The target is the molecular chaperone DnaJ from Pasteurellaceae: MKKLIAVLACALSVSAFGATEKAQREIEEAMSGDYQKLRNVAFAMRDGTFGHDKNPISACALRKVILLIHPDKADVGDYANEYHDCGKLSMQDSMEAWNVALQSIPIILKYKK

The starting design is a 90-residue minibinder: MSDYEKAEEILKWILENAGEEFKELRSAIKIFFAIIDGNGLKMEELSKNDIGSIIYWLEDAQEKDKKLPKKIKKAVKKALKVLKKILAEM

Modelled complex:
Amino acid sequence: MKKLIAVLACALSVSAFGATEKAQREIEEAMSGDYQKLRNVAFAMRDGTFGHDKNPISACALRKVILLIHPDKADVGDYANEYHDCGKLSMQDSMEAWNVALQSIPIILKYKK
Amino acid sequence: MSDYEKAEEILKWILENAGEEFKELRSAIKIFFAIIDGNGLKMEELSKNDIGSIIYWLEDAQEKDKKLPKKIKKAVKKALKVLKKILAEM
């Protein structure tokens, strides 16, 4: 669990130094691949709320992860959120969000139950 | 009346009263209710993500749908106020 969290924190470009202890736990719990927990972390990173540092690239990346690993649960809102959260990124930041998403998925799926 | 019931009522009113030309505003609200209905949820069961989403979508719609009627603008601002209060308490 600690090893997985450290790797994903790097892949998501999350600053553990800026996030509260509660926010760190929320990220750790989302690493299980849980649909609702991933969605809540993506929201909190987009806005920099609930103890999370604002991280638009990682928020966009998590929206992509949700659609790719939870195709049976994803609803119209998840597609809308990916559109909105990714659509305001620069070309370079959008490419980085894809890199983060594609690096994160194998890690999450390895430890997902 | 709970804040959840207030928000739901205002959003329904906007959808019933905003003209079809206000596509972004109507789409935001339609998508929000589709999430609730599609998942068999009540307003009180919505996540931080769901409440945060409708706030973000409404704010974006205000930027895109120019020249909203005064009554509609007022209702959107009121809905945002209630939704932001809900989010802050989560």

The site is largely helical. It offers an aromatic patch at Phe43 and Phe50, a stretch of small side chains at Val76, Gly77 and Ala80, and positive charges at Arg39, Arg46, Arg63 and Lys88. The binder meets it mainly through its third helix. Structures and binding changes alike are computed predictions, and no measurement confirms them. Each candidate is made from, and compared with, the best design so far, called the incumbent. All substitutions are in the binder.

Ser47→Glu + Tyr56→Val gives a large predicted gain and becomes the incumbent. Binder position 47, in a loop, shifts its hydrogen bond from target Gln36 to Asn40. On the third helix, valine keeps the tyrosine's contact with target Arg46 and His84 but gives up a hydrogen bond to Lys88. Added negative charge may suit this basic site, though the contacts do not explain so large a change.

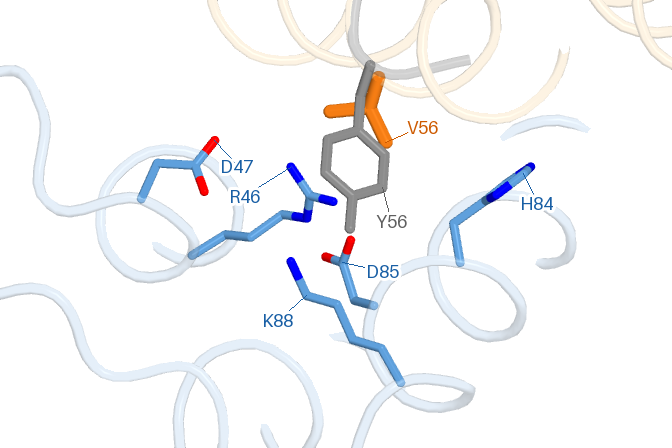
Tyr56→Val, with the old side chain in gray, the new in orange, and target residues including Arg46, His84 and Lys88 in blue. Dashes in these pictures mark polar contacts in a single prediction; the text follows the consensus of the predictions, so the two can differ.

With Ile35→Phe + Glu47→Ser, computed binding goes down sharply, and no reliable complex emerges. The binder's Ile35, on the second helix, normally rests against target Gly77, where a ring may fit poorly. Removing the glutamate that bonds to target Asn40 could also matter.

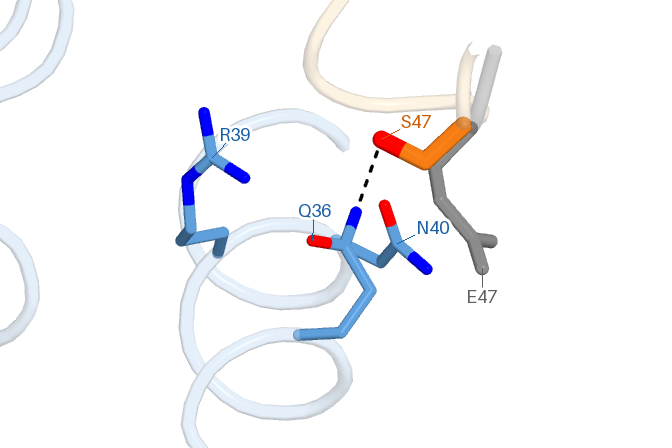
Glu47→Ser beside target Gln36, Arg39 and Asn40.

Lys48→Arg + Asn49→Asp is predicted to be advantageous, and both are carried forward. At the start of the third helix, the lysine touched target Phe50 but lay near the like charge of Lys22. Arginine forms a salt bridge with target Glu26, bonds to the backbone of Asn40, and lies against Phe43 as well as Phe50. Aspartate turns the asparagine's neutral contacts with target Arg39 and Arg63 into salt bridges, despite the nearby Asp78. Better charge pairing at either position may account for the gain.

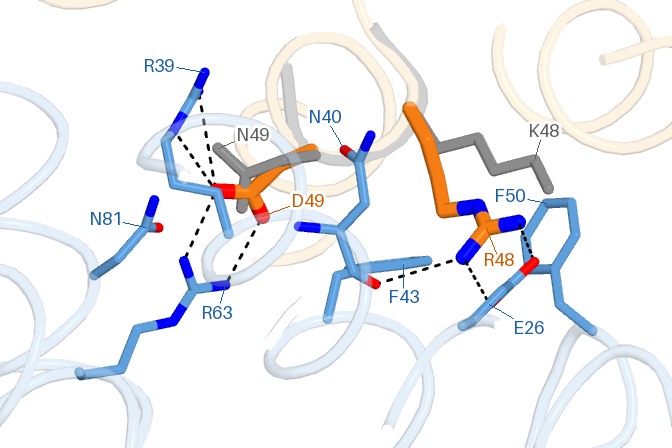
Lys48→Arg + Asn49→Asp among target Glu26, Arg39, Asn40, Phe43, Phe50 and Arg63.

Ile35→Trp + Glu47→Phe + Asp50→Glu + Glu63→Arg is far inferior by the score. Tryptophan adds contacts with target Arg39 and Asp75, and binder position 50 keeps its salt bridge. However, binder positions 47 and 49 lose their hydrogen bonds to target Asn40, and the new arginine approaches the positive Lys88 of the target. These costs plausibly outweigh the added packing.

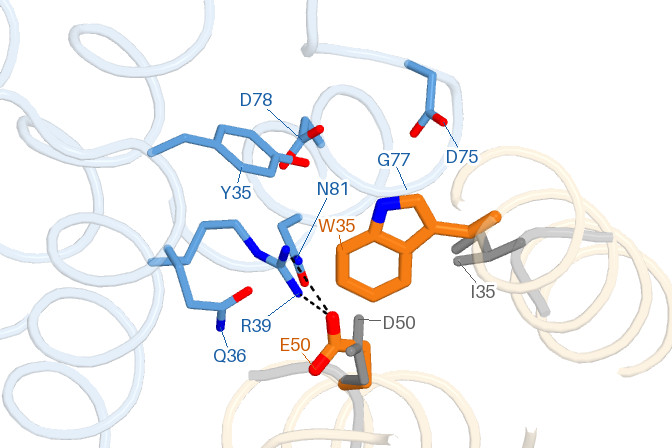
Ile35→Trp + Asp50→Glu near target Gln36, Arg39, Asp75 and Gly77.

Ile31→Met + Asp50→Glu is predicted to be tolerated, with no clear change, so the incumbent stays. Methionine extends from target Val76 to Ala80, while glutamate keeps the salt bridge to target Arg39 and adds a hydrogen bond to Gln36. Losses elsewhere, including the bond from binder Arg48 to the target's Asn40 backbone, may offset these additions.

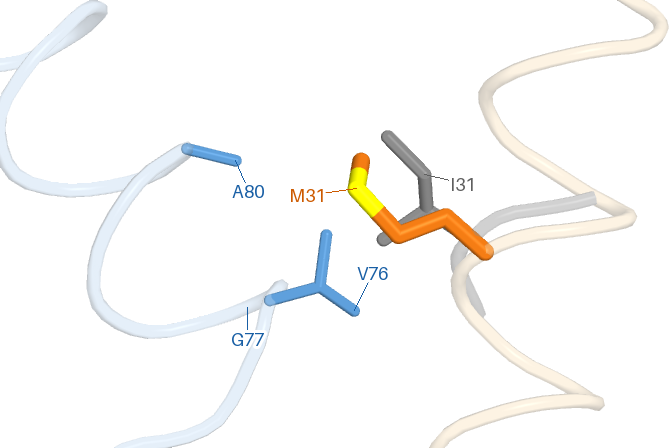
Ile31→Met beside target Val76, Gly77 and Ala80.

With Phe32→Leu + Trp57→Arg + Asp60→Glu + Asp65→Glu, predicted affinity increases, and all four pass into the new incumbent. Arginine gives up the tryptophan's broad packing but still bonds to target Asn81 and adds a bond to the backbone of Gly77. Where binder Asp60 only touched target His84, the longer glutamate also hydrogen-bonds to it and forms a salt bridge with Lys88. Binder positions 32 and 65 make no lasting target contact, so the other two are the likelier contributors.

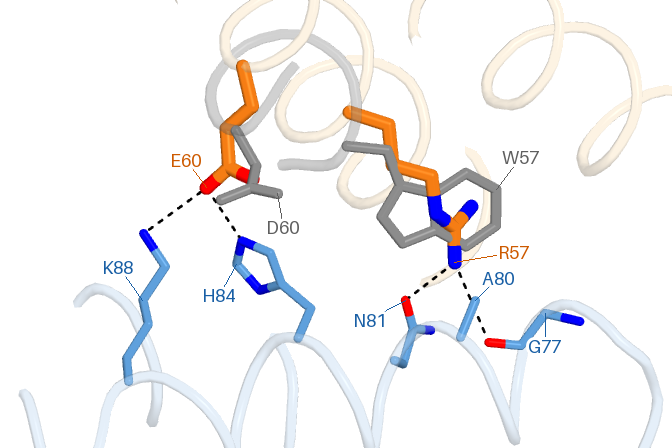
Trp57→Arg + Asp60→Glu facing target Gly77, Asn81, His84 and Lys88.

Ile35→Leu + Glu47→Lys brings a large predicted loss, and the binder cannot be placed with confidence. Lysine reverses the charge of the residue that bonded to target Asn40, at a site already rich in arginine. Leucine may also fit target Gly77 less well than isoleucine does.

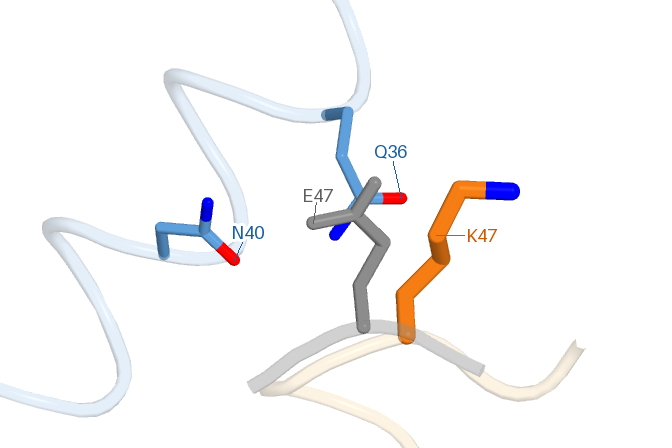
Glu47→Lys beside target Gln36 and Asn40.

Asn39→Asp + Arg48→Lys + Ser53→Asn + Glu60→Ser is predicted to be severely damaging and leaves the binding mode uncertain. The incumbent's contacts suggest several causes. An acid replaces the hydrogen-bond partner of target Asp75, the arginine's network around target Asn40 is disturbed, a partner of target Asn81 grows larger, and serine cannot form a salt bridge with target Lys88.

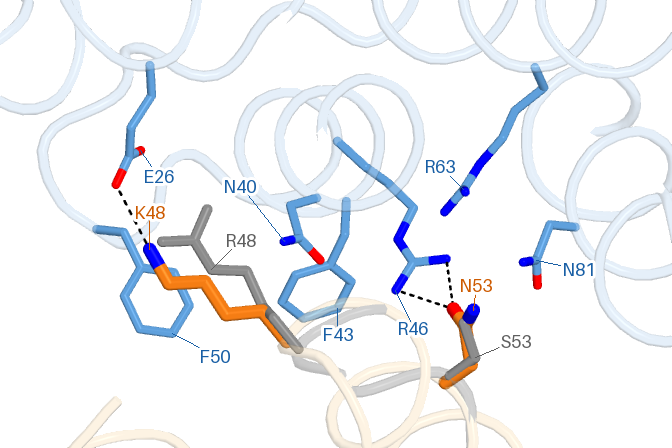
Arg48→Lys + Ser53→Asn among target Glu26, Asn40, Phe43 and Asn81.

After Ile35→Ala + Arg48→Glu, computed binding goes down steeply. Alanine no longer reaches target Gly77 and only grazes Asp75. Glutamate retains contact with target Phe50 but loses Glu26, Asn40 and Phe43, as might be expected when an acid replaces the partner of another acid.

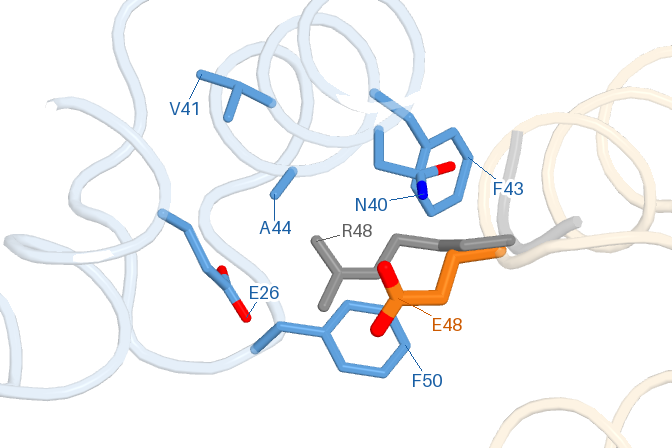
Arg48→Glu near target Glu26, Asn40, Phe43 and Phe50.

Ile35→Tyr + Val56→Arg is much inferior by the score and yields no dependable structure. Tyrosine may crowd target Gly77. The valine sat against target Arg46 and His84, where an arginine could meet charge repulsion.

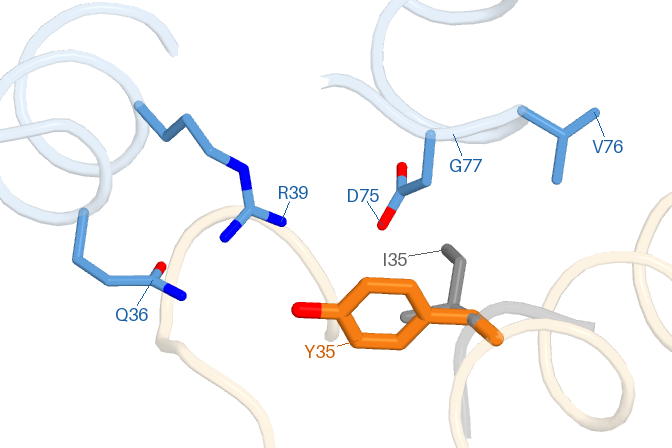
Ile35→Tyr, laid onto the incumbent's pose, near target Asp75, Val76 and Gly77.

For Glu47→His + Gly52→Lys, predicted affinity decreases greatly, with no trustworthy arrangement of the two chains. The binder's Gly52 just brushes target Phe43 and Arg46, so a long positive side chain could both clash and repel. The glutamate that engaged target Asn40 is also gone.

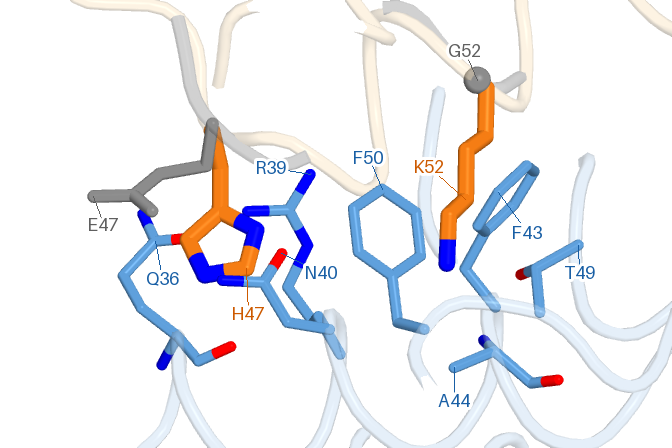
Glu47→His + Gly52→Lys, laid onto the incumbent's pose, near target Gln36, Asn40 and Phe43.

Glu47→Lys + Gly52→Ile produces a large predicted loss, again without a well-defined complex. Isoleucine is uncharged, so lack of room would explain both replacements of the glycine. Both candidates also remove binder Glu47, however, and the effects cannot be separated.

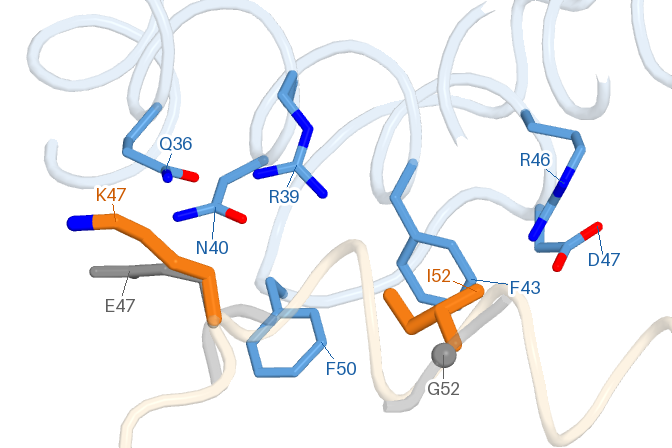
Glu47→Lys + Gly52→Ile, laid onto the incumbent's pose, near target Asn40, Phe43 and Arg46.

Glu47→Ser + Arg48→Phe is predicted to be strongly damaging. Serine bonds to target Gln36 and Arg39 instead of Asn40. Phenylalanine covers target Asn40, Phe43 and Phe50 as the arginine did, but without its salt bridge or hydrogen bonds, which suggests that packing alone is insufficient here.

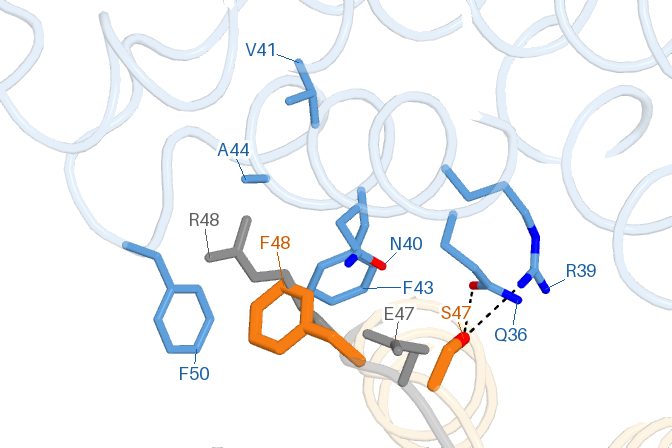
Glu47→Ser + Arg48→Phe among target Gln36, Arg39, Asn40, Phe43 and Phe50.

With Arg48→Tyr + Glu60→Lys, computed binding goes down by a wide margin. Tyrosine extends the packing to target Ala44 but offers Glu26 a hydrogen bond in place of a salt bridge. Lysine loses the glutamate's hold on target His84 and Lys88 and only skims Tyr83. The missing charge pairs are a likely cause.

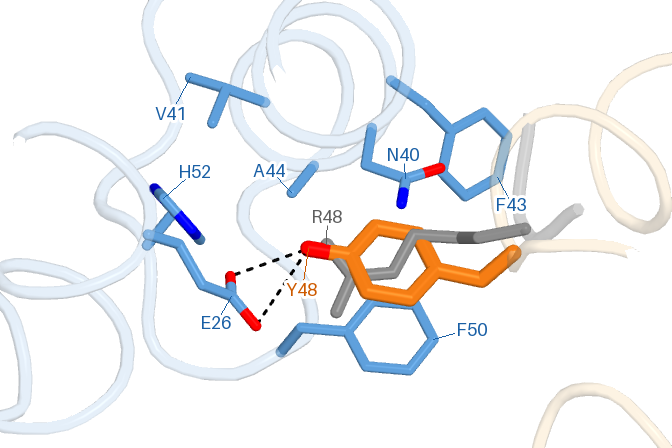
Arg48→Tyr beside target Glu26, Phe43, Ala44 and Phe50.

Ile31→Tyr + Asn39→Gln is far inferior by the score, and its placement on the target is unresolved. Both substitutions enlarge second-helix residues, possibly upsetting the isoleucine's fit against target Val76 and the asparagine's hydrogen bond to target Asp75.

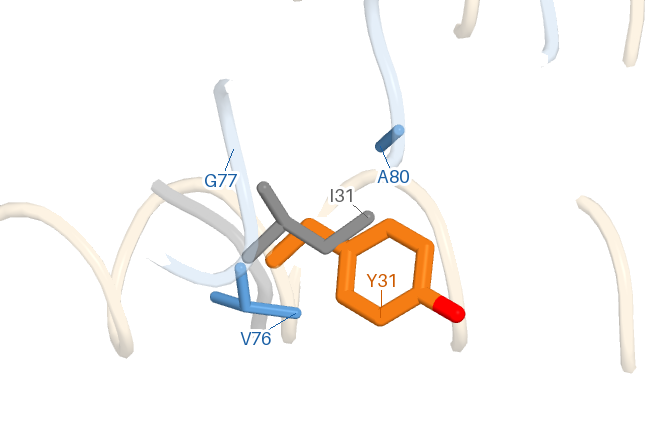
Ile31→Tyr beside target Val76, Gly77 and Ala80.

Arg48→Leu + Glu60→Thr gives a large predicted loss. Leucine still meets the target's aromatic patch and threonine still touches target His84, but the salt bridges to Glu26 and Lys88 disappear, as do the hydrogen bonds from binder positions 47 and 48 to target Asn40. Preserved packing again seems unable to replace polar pairing.

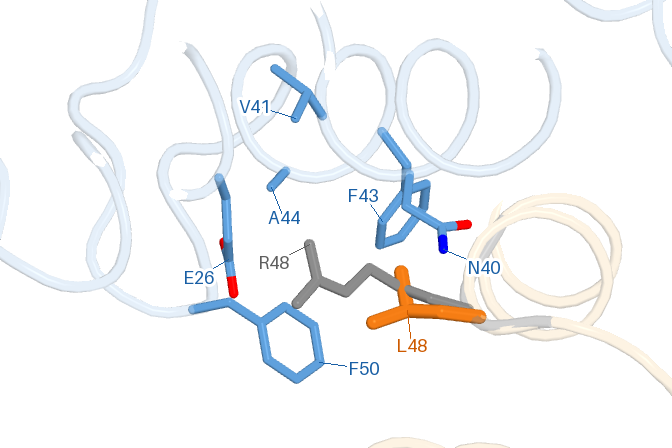
Arg48→Leu near target Glu26, Asn40, Phe43 and Phe50.

The best design carries Phe32→Leu + Ser47→Glu + Lys48→Arg + Asn49→Asp + Tyr56→Val + Trp57→Arg + Asp60→Glu + Asp65→Glu. It is far superior to the start by the score, and its interface is predicted with confidence.

Its sequence is: MSDYEKAEEILKWILENAGEEFKELRSAIKILFAIIDGNGLKMEELERDDIGSIIVRLEEAQEKEKKLPKKIKKAVKKALKVLKKILAEM

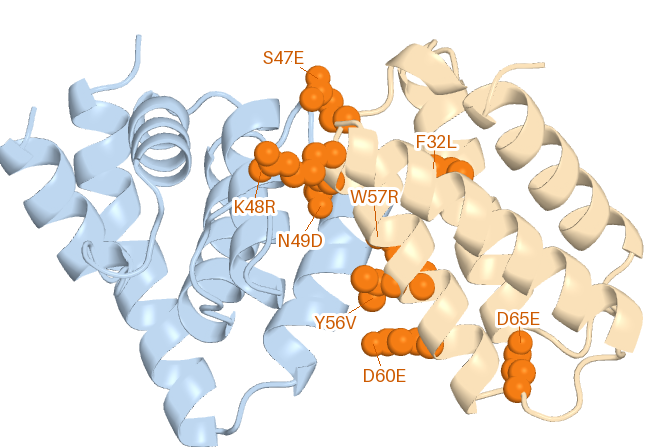
The whole final complex, with the target in pale blue, the binder in pale orange, and side chains that differ from the start as orange spheres.

Against this target, the predictions favor matched charges along the binder's third helix. Arginine at position 48 pairs with target Glu26 while engaging Asn40 and the aromatic patch. Acids at 49 and 50 answer target Arg39, with the former also reaching Arg63, and glutamate at 60 meets target His84 and Lys88. Hydrogen bonds support these pairs, from binder Glu47 to target Asn40, binder Ser53 and Arg57 to target Asn81, and binder Asn39 to target Asp75. Aliphatic side chains at binder positions 31, 35, 56 and 87 supply packing.

The predictions disfavor replacing binder Glu47, Arg48 or Glu60, adding bulk at Gly52, placing rings at 31 or 35, and bringing positive charge close to target Lys88. Because every candidate combines substitutions, these preferences are inferred from the overall pattern, and none is established for a single residue.